Q: How does a binder cover a site that mixes greasy and aromatic side chains with histidines and negatively charged glutamates? The target is a DUF1642 domain-containing protein from Pseudomonadota.

Target: MMDKNKIVDQISFINDKKPTENIIFNFHTWVEIIKAIMVKYANKSEDEAESLMFSSPLVKNALDGYMAIVVRCHELEYHWAMELAYGEQYWQKGISSQEPDDYLMWDEKYRKDHNLAEESFVFSD

Starting nanobody: EVQLVESGGGVVQPGRSLRLSCAASGFAIRYYSMSWVRQAPGKGLEWIGDIAKVGLTLYNPSLKSLVTISRDDSTNTLYLQMNSLRAEDTAIYYCAKVFGRGPDGYDLWGKGTLVTVSS

A model of the two together, with the target as the first chain:
Amino acid sequence: MMDKNKIVDQISFINDKKPTENIIFNFHTWVEIIKAIMVKYANKSEDEAESLMFSSPLVKNALDGYMAIVVRCHELEYHWAMELAYGEQYWQKGISSQEPDDYLMWDEKYRKDHNLAEESFVFSD
Amino acid sequence: EVQLVESGGGVVQPGRSLRLSCAASGFAIRYYSMSWVRQAPGKGLEWIGDIAKVGLTLYNPSLKSLVTISRDDSTNTLYLQMNSLRAEDTAIYYCAKVFGRGPDGYDLWGKGTLVTVSS
Repeated sequence: MMDKNKIVDQISFINDKKPTENIIFNFHTWVEIIKAIMVKYANKSEDEAESLMFSSPLVKNALDGYMAIVVRCHELEYHWAMELAYGEQYWQKGISSQEPDDYLMWDEKYRKDHNLAEESFVFSD
Repeated sequence: EVQLVESGGGVVQPGRSLRLSCAASGFAIRYYSMSWVRQAPGKGLEWIGDIAKVGLTLYNPSLKSLVTISRDDSTNTLYLQMNSLRAEDTAIYYCAKVFGRGPDGYDLWGKGTLVTVSS
């Protein structure tokens, strides 16, 4: 079971092999956005979305190290939400791989309305 | 129209450097991870590297000392810097918009630009 006390924003990861590189992971924000996408775009209840999130290695292993962050920041939260909701390669099951036209605008507004971080990941080098 | 257009290819001598550009239109690259991929004559696709939305780069380990990927979100352009070019770097170079993992990991491709490394 994932320790929910670790689901917070502003978690810093430094690349040991290039120590000038670091990334801030807003883990709470990232989890909340993915849940909200499943509710809005994938026909999940809040309870279903929460269950899918916290039973998944995607969330359980999110803090494993710098490479875990690298993997997660390379996709939109929309992709992770669809993968959780419909499974791997969901686009082969008739679920569009393209995010909805309103997604980026909705995502920005949802973050503001719910006092979430503007970005799930902040990288500096 | 949504498209990616690569440029900067051509014939170069071994040992030289070359910078490729990828101009995006119809969408803003700042929201997406972007990738460079190449295909040598008669070979399959070879992943070069990705640059995440946030600027973090990940490279093919066999190429990481020879290439640098960067992005300029204000000009909507992706770059590939290649150094110490060798004959085996002869290929068509594509930029792509990252989506998912595996063989369908890109949902938009450029037309490619040919780089020929010839002594």

A: It has to bury the nonpolar surface while leaving polar groups with partners. The structures and binding effects discussed here may be believable, but all are computed rather than measured.

Q: What does lysine in place of the binder's Gly100 do?

A: This CDR3 glycine hydrogen-bonds through its backbone to target Glu75. The mutation brings a large predicted gain and becomes the incumbent, the design that further mutants build on. Lysine lies against target His79 and Trp91, probably filling empty space, while binder Arg101 takes over the backbone bond.

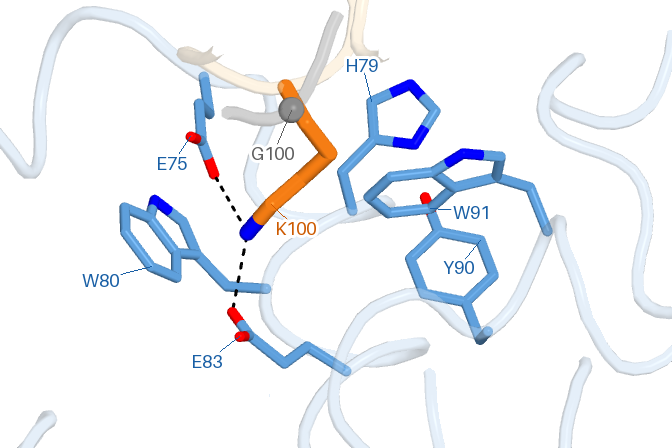
Lysine (orange) in place of Gly100 (gray), with target residues including Glu75, His79 and Trp91 in blue. The close-ups each come from a single predicted structure, whose polar contacts are dashed; some don't hold up in repeat predictions, and the text doesn't count them.

Q: And glycine in place of Tyr31, with threonine in place of Lys100?

A: Tyr31, in CDR1, touches target Leu104, and Lys100 touches target His79 and Trp91. The pair is predicted to be deleterious. Threonine keeps that packing and hydrogen-bonds to target Glu75 and His79, but glycine hardly reaches the target. The missing ring may matter, though neither mutation is isolated.

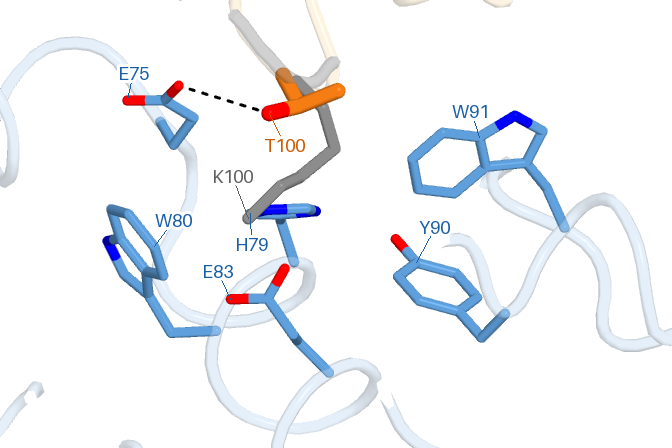
Threonine in place of Lys100, near target Glu75, His79 and Trp91.

Q: What about leucine in place of Arg101 and threonine in place of Asp107?

A: In CDR3, Arg101 rests on target Val71 and His74, while Asp107 grazes target Ser97 and Gln98. This mutant comes out ahead in the prediction, and both mutations are kept. Leucine preserves arginine's contacts and adds packing against target Glu75, threonine meets Ser97, and binder Lys97 gains a salt bridge to target Glu99. Removing aspartate may ease repulsion near that glutamate, but the credit cannot be divided.

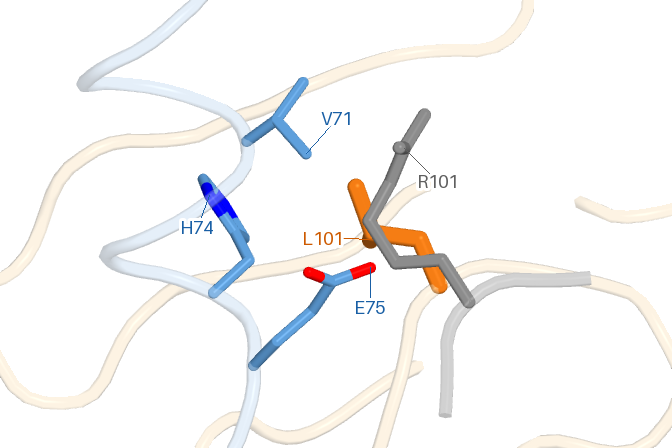
Leucine in place of Arg101, beside target Val71, His74 and Glu75.

Q: Suppose glycine returns in place of Lys100, and aspartate in place of Thr107?

A: Lys100 covers target Glu75, His79 and Trp91, and Thr107 touches target Ser97. The predicted loss is large. No reliable binding geometry emerges, so contacts cannot explain it, though it fits lysine's earlier benefit.

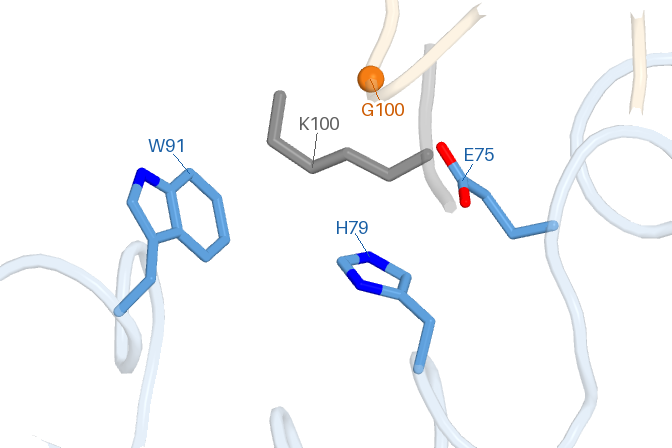
Glycine in place of Lys100, with target Glu75, His79 and Trp91.

Q: How does serine in place of Leu101 fare?

A: Leucine sits against target Val71, His74 and Glu75. The change is predicted to be neutral, so leucine stays. Serine keeps the backbone bond to Glu75 and also bonds to it through its hydroxyl, perhaps offsetting the lost packing.

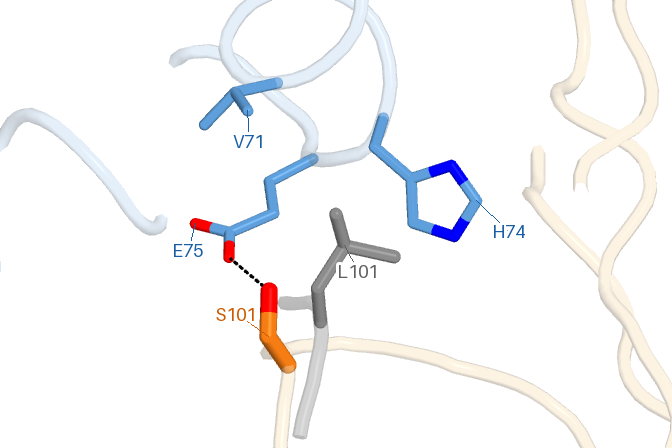
Serine in place of Leu101, beside target Val71, His74 and Glu75.

Q: Histidine in place of Ala52?

A: This CDR2 alanine nestles against target Cys73 and His74, with a backbone bond to the latter. The mutant comes out behind in the prediction. Histidine touches target Val70 and His74 but lacks that bond, and binder Val54 leaves target Phe121, suggesting that the ring displaces the loop.

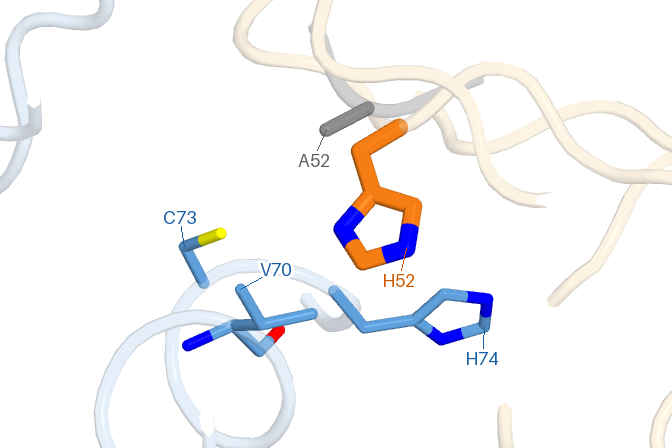
Histidine in place of Ala52, near target Val70, Cys73 and His74.

Q: What of tyrosine in place of Asp104, with asparagine in place of Thr107?

A: These CDR3 residues contact target Trp91 and Ser97, respectively. The prediction is essentially unchanged, and the incumbent stands. Tyrosine only brushes Trp91, while asparagine hydrogen-bonds to Ser97's backbone. Binder Lys100 gains salt bridges to target Glu75 and Glu83 as binder Lys97 loses its own, possibly an even trade.

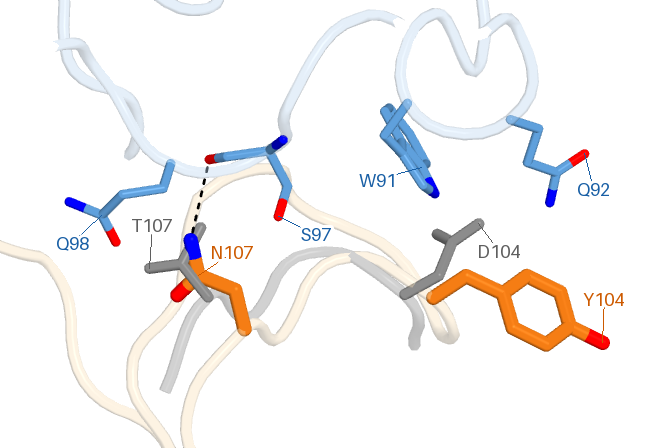
Asparagine in place of Thr107 and tyrosine in place of Asp104, near target Trp91 and Ser97.

Q: And tyrosine in place of Val98?

A: This CDR3 valine scarcely reaches target His74. A large predicted loss follows. Tyrosine contacts target Glu75, but binder Phe99 loses its backbone bond to target Leu76, and binder Leu101 its packing against His74 and Glu75. The bulk probably unseats its neighbours.

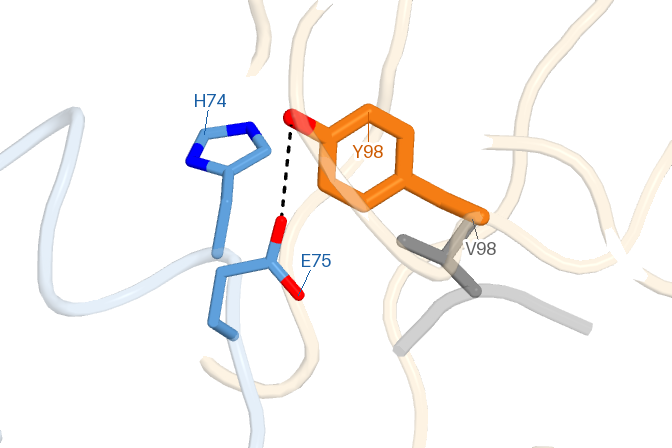
Tyrosine in place of Val98, beside target His74 and Glu75.

Q: What happens with histidine in place of Tyr32?

A: From CDR1, tyrosine spans target Leu76, Glu99 and Leu104, hydrogen-bonding to the glutamate. The mutation is predicted to be deleterious. Histidine merely skims Glu99 and Leu104, apparently too short to do the same job.

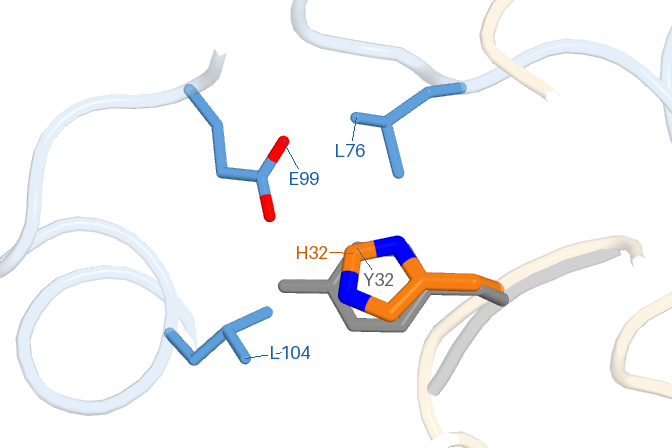
Histidine in place of Tyr32, with target Leu76, Glu99 and Leu104.

Q: Tyrosine in place of Thr107?

A: Threonine rests on target Ser97. This mutant falls far behind in the prediction. Tyrosine meets target Gln98 instead, and binder Leu56 loses packing against target His74. The ring may be too big, though these contacts hardly explain so large an effect.

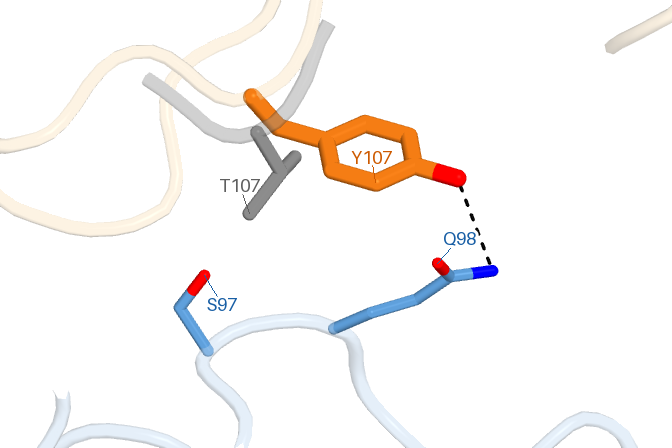
Tyrosine in place of Thr107, near target Ser97 and Gln98.

Q: How about lysine in place of Leu58?

A: This CDR2 leucine leans on target Val70. The swap is predicted to be strongly deleterious. Lysine only grazes target His74, and CDR3 loses contacts with target Val71, Leu76 and Trp91. A charge probably suits this nonpolar spot poorly.

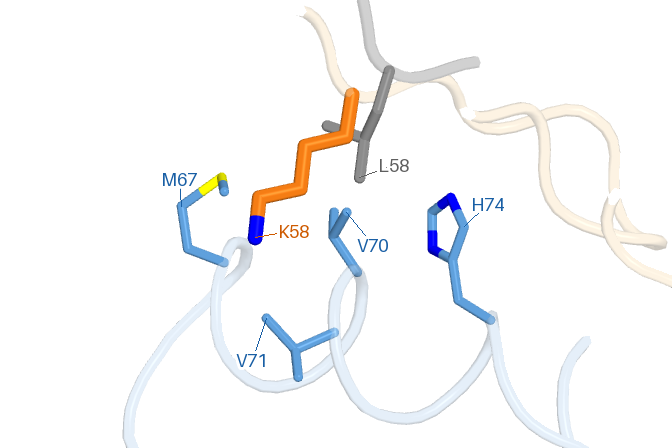
Lysine in place of Leu58, with target Met67, Val70, Val71 and His74.

Q: And histidine in place of Arg30, with tryptophan in place of Tyr31?

A: In CDR1, Arg30 lightly brushes target Glu119 and Tyr31 contacts target Leu104. The mutant comes out level in the prediction and is not kept. Histidine makes no lasting contact, while tryptophan still covers Leu104, suggesting that either aromatic ring serves.

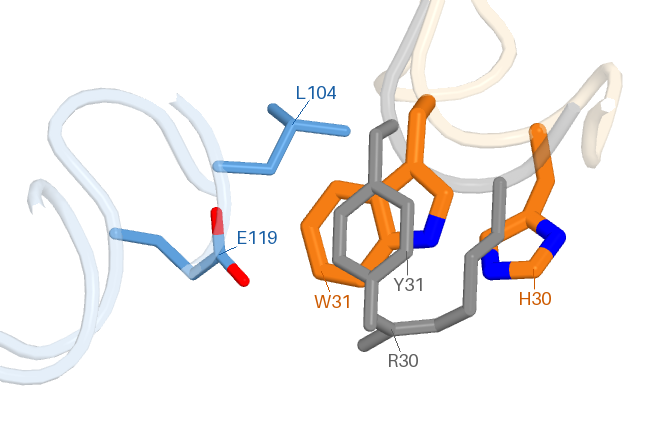
Tryptophan in place of Tyr31 and histidine in place of Arg30, with target Leu104 and Glu119.

Q: What about phenylalanine in place of Leu58 and glutamine in place of Phe99?

A: Leu58 touches target Val70, and Phe99, in CDR3, lies among target Leu76, His79, Trp91 and Ser97. The result is a large predicted loss, with no dependable placement of the binder. Removing a well-surrounded ring is a plausible cause, but either mutation could be responsible.

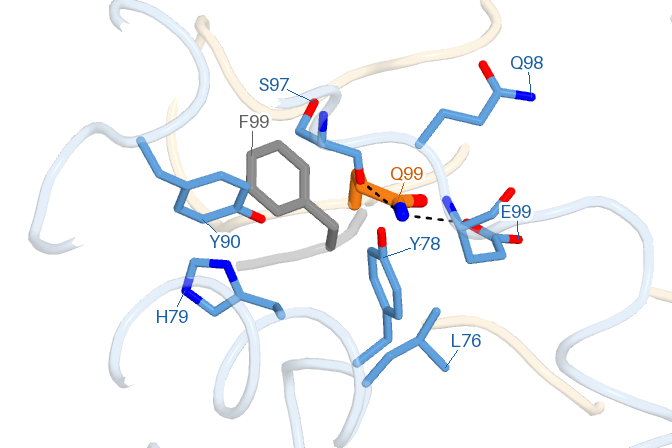
Glutamine in place of Phe99, near target Leu76, His79 and Ser97.

Q: And phenylalanine in place of Leu58 with proline in place of Leu101?

A: Leu58 meets target Val70, while Leu101 contacts target Val71 and His74 and bonds to target Glu75. This pair comes out far behind in the prediction. Phenylalanine reaches Val70 and His74; proline keeps some packing but loses Val71 and the backbone bond. Proline's lack of an amide hydrogen could explain this, although phenylalanine may share the blame.

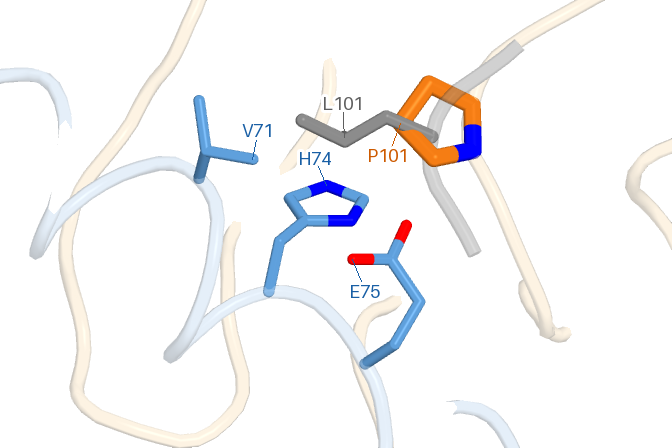
Proline in place of Leu101, beside target Val71, His74 and Glu75.

Q: What do isoleucine in place of Val54 and leucine in place of Pro103 do?

A: Val54, in CDR2, touches target Phe121 and Phe123, whereas Pro103, in CDR3, has no stable target contact. The pair is predicted to be beneficial and joins the incumbent. Isoleucine keeps both rings and adds target Cys73, while leucine stays off the target. Fuller packing may explain the gain, but an indirect effect of replacing proline remains possible.

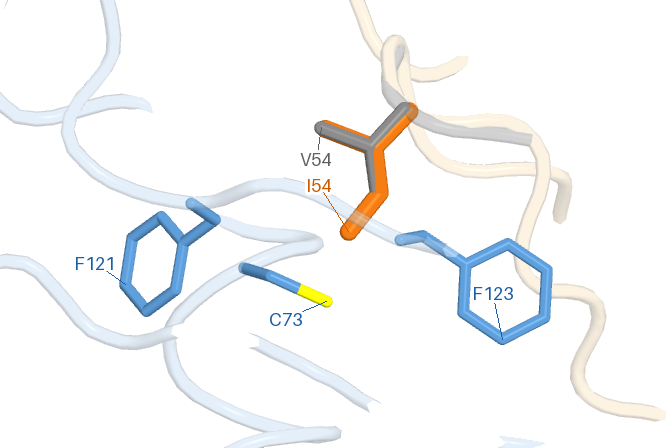
Isoleucine in place of Val54, with target Cys73, Phe121 and Phe123.

Q: Arginine in place of Lys53?

A: This CDR2 lysine forms a salt bridge with target Glu119. The exchange is predicted to be neutral, so lysine remains. Arginine makes the same bridge, suggesting that either positive side chain suffices.

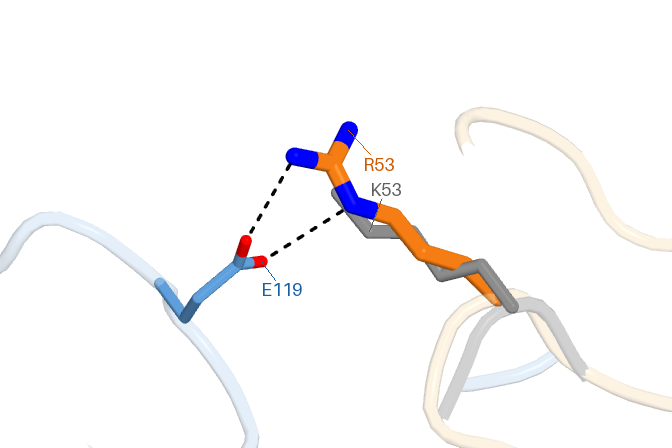
Arginine in place of Lys53, beside target Glu119.

Q: Which design is best overall?

A: The incumbent, carrying Ile54, Lys100, Leu101, Leu103 and Thr107, shows a large predicted gain over the start.

Final nanobody: EVQLVESGGGVVQPGRSLRLSCAASGFAIRYYSMSWVRQAPGKGLEWIGDIAKIGLTLYNPSLKSLVTISRDDSTNTLYLQMNSLRAEDTAIYYCAKVFKLGLDGYTLWGKGTLVTVSS

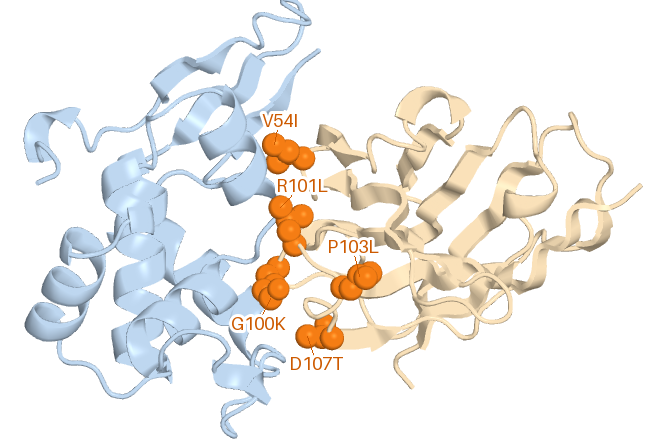
The final complex, with the target pale blue, the binder pale orange and side chains that differ from the start as orange spheres.

Q: What does this target want from a binder?

A: In CDR2, the predictions favor a small Ala52, a positive charge at 53 facing target Glu119, and aliphatic residues at 54, 56 and 58 over target Val70, Cys73, Phe121 and Phe123. In CDR1, they favor an aromatic ring at 31 and tyrosine at 32, with Ser33 bonding to target His74. In CDR3, they favor Phe99 and Lys100 against target His79 and Trp91, leucine or serine at 101 with its backbone bonded to target Glu75, and a small, uncharged polar residue at 107. They argue against bulky rings at binder positions 52, 98 and 107, lysine at 58 and glycine at 100, and less certainly against phenylalanine at 58, glutamine at 99 and proline at 101.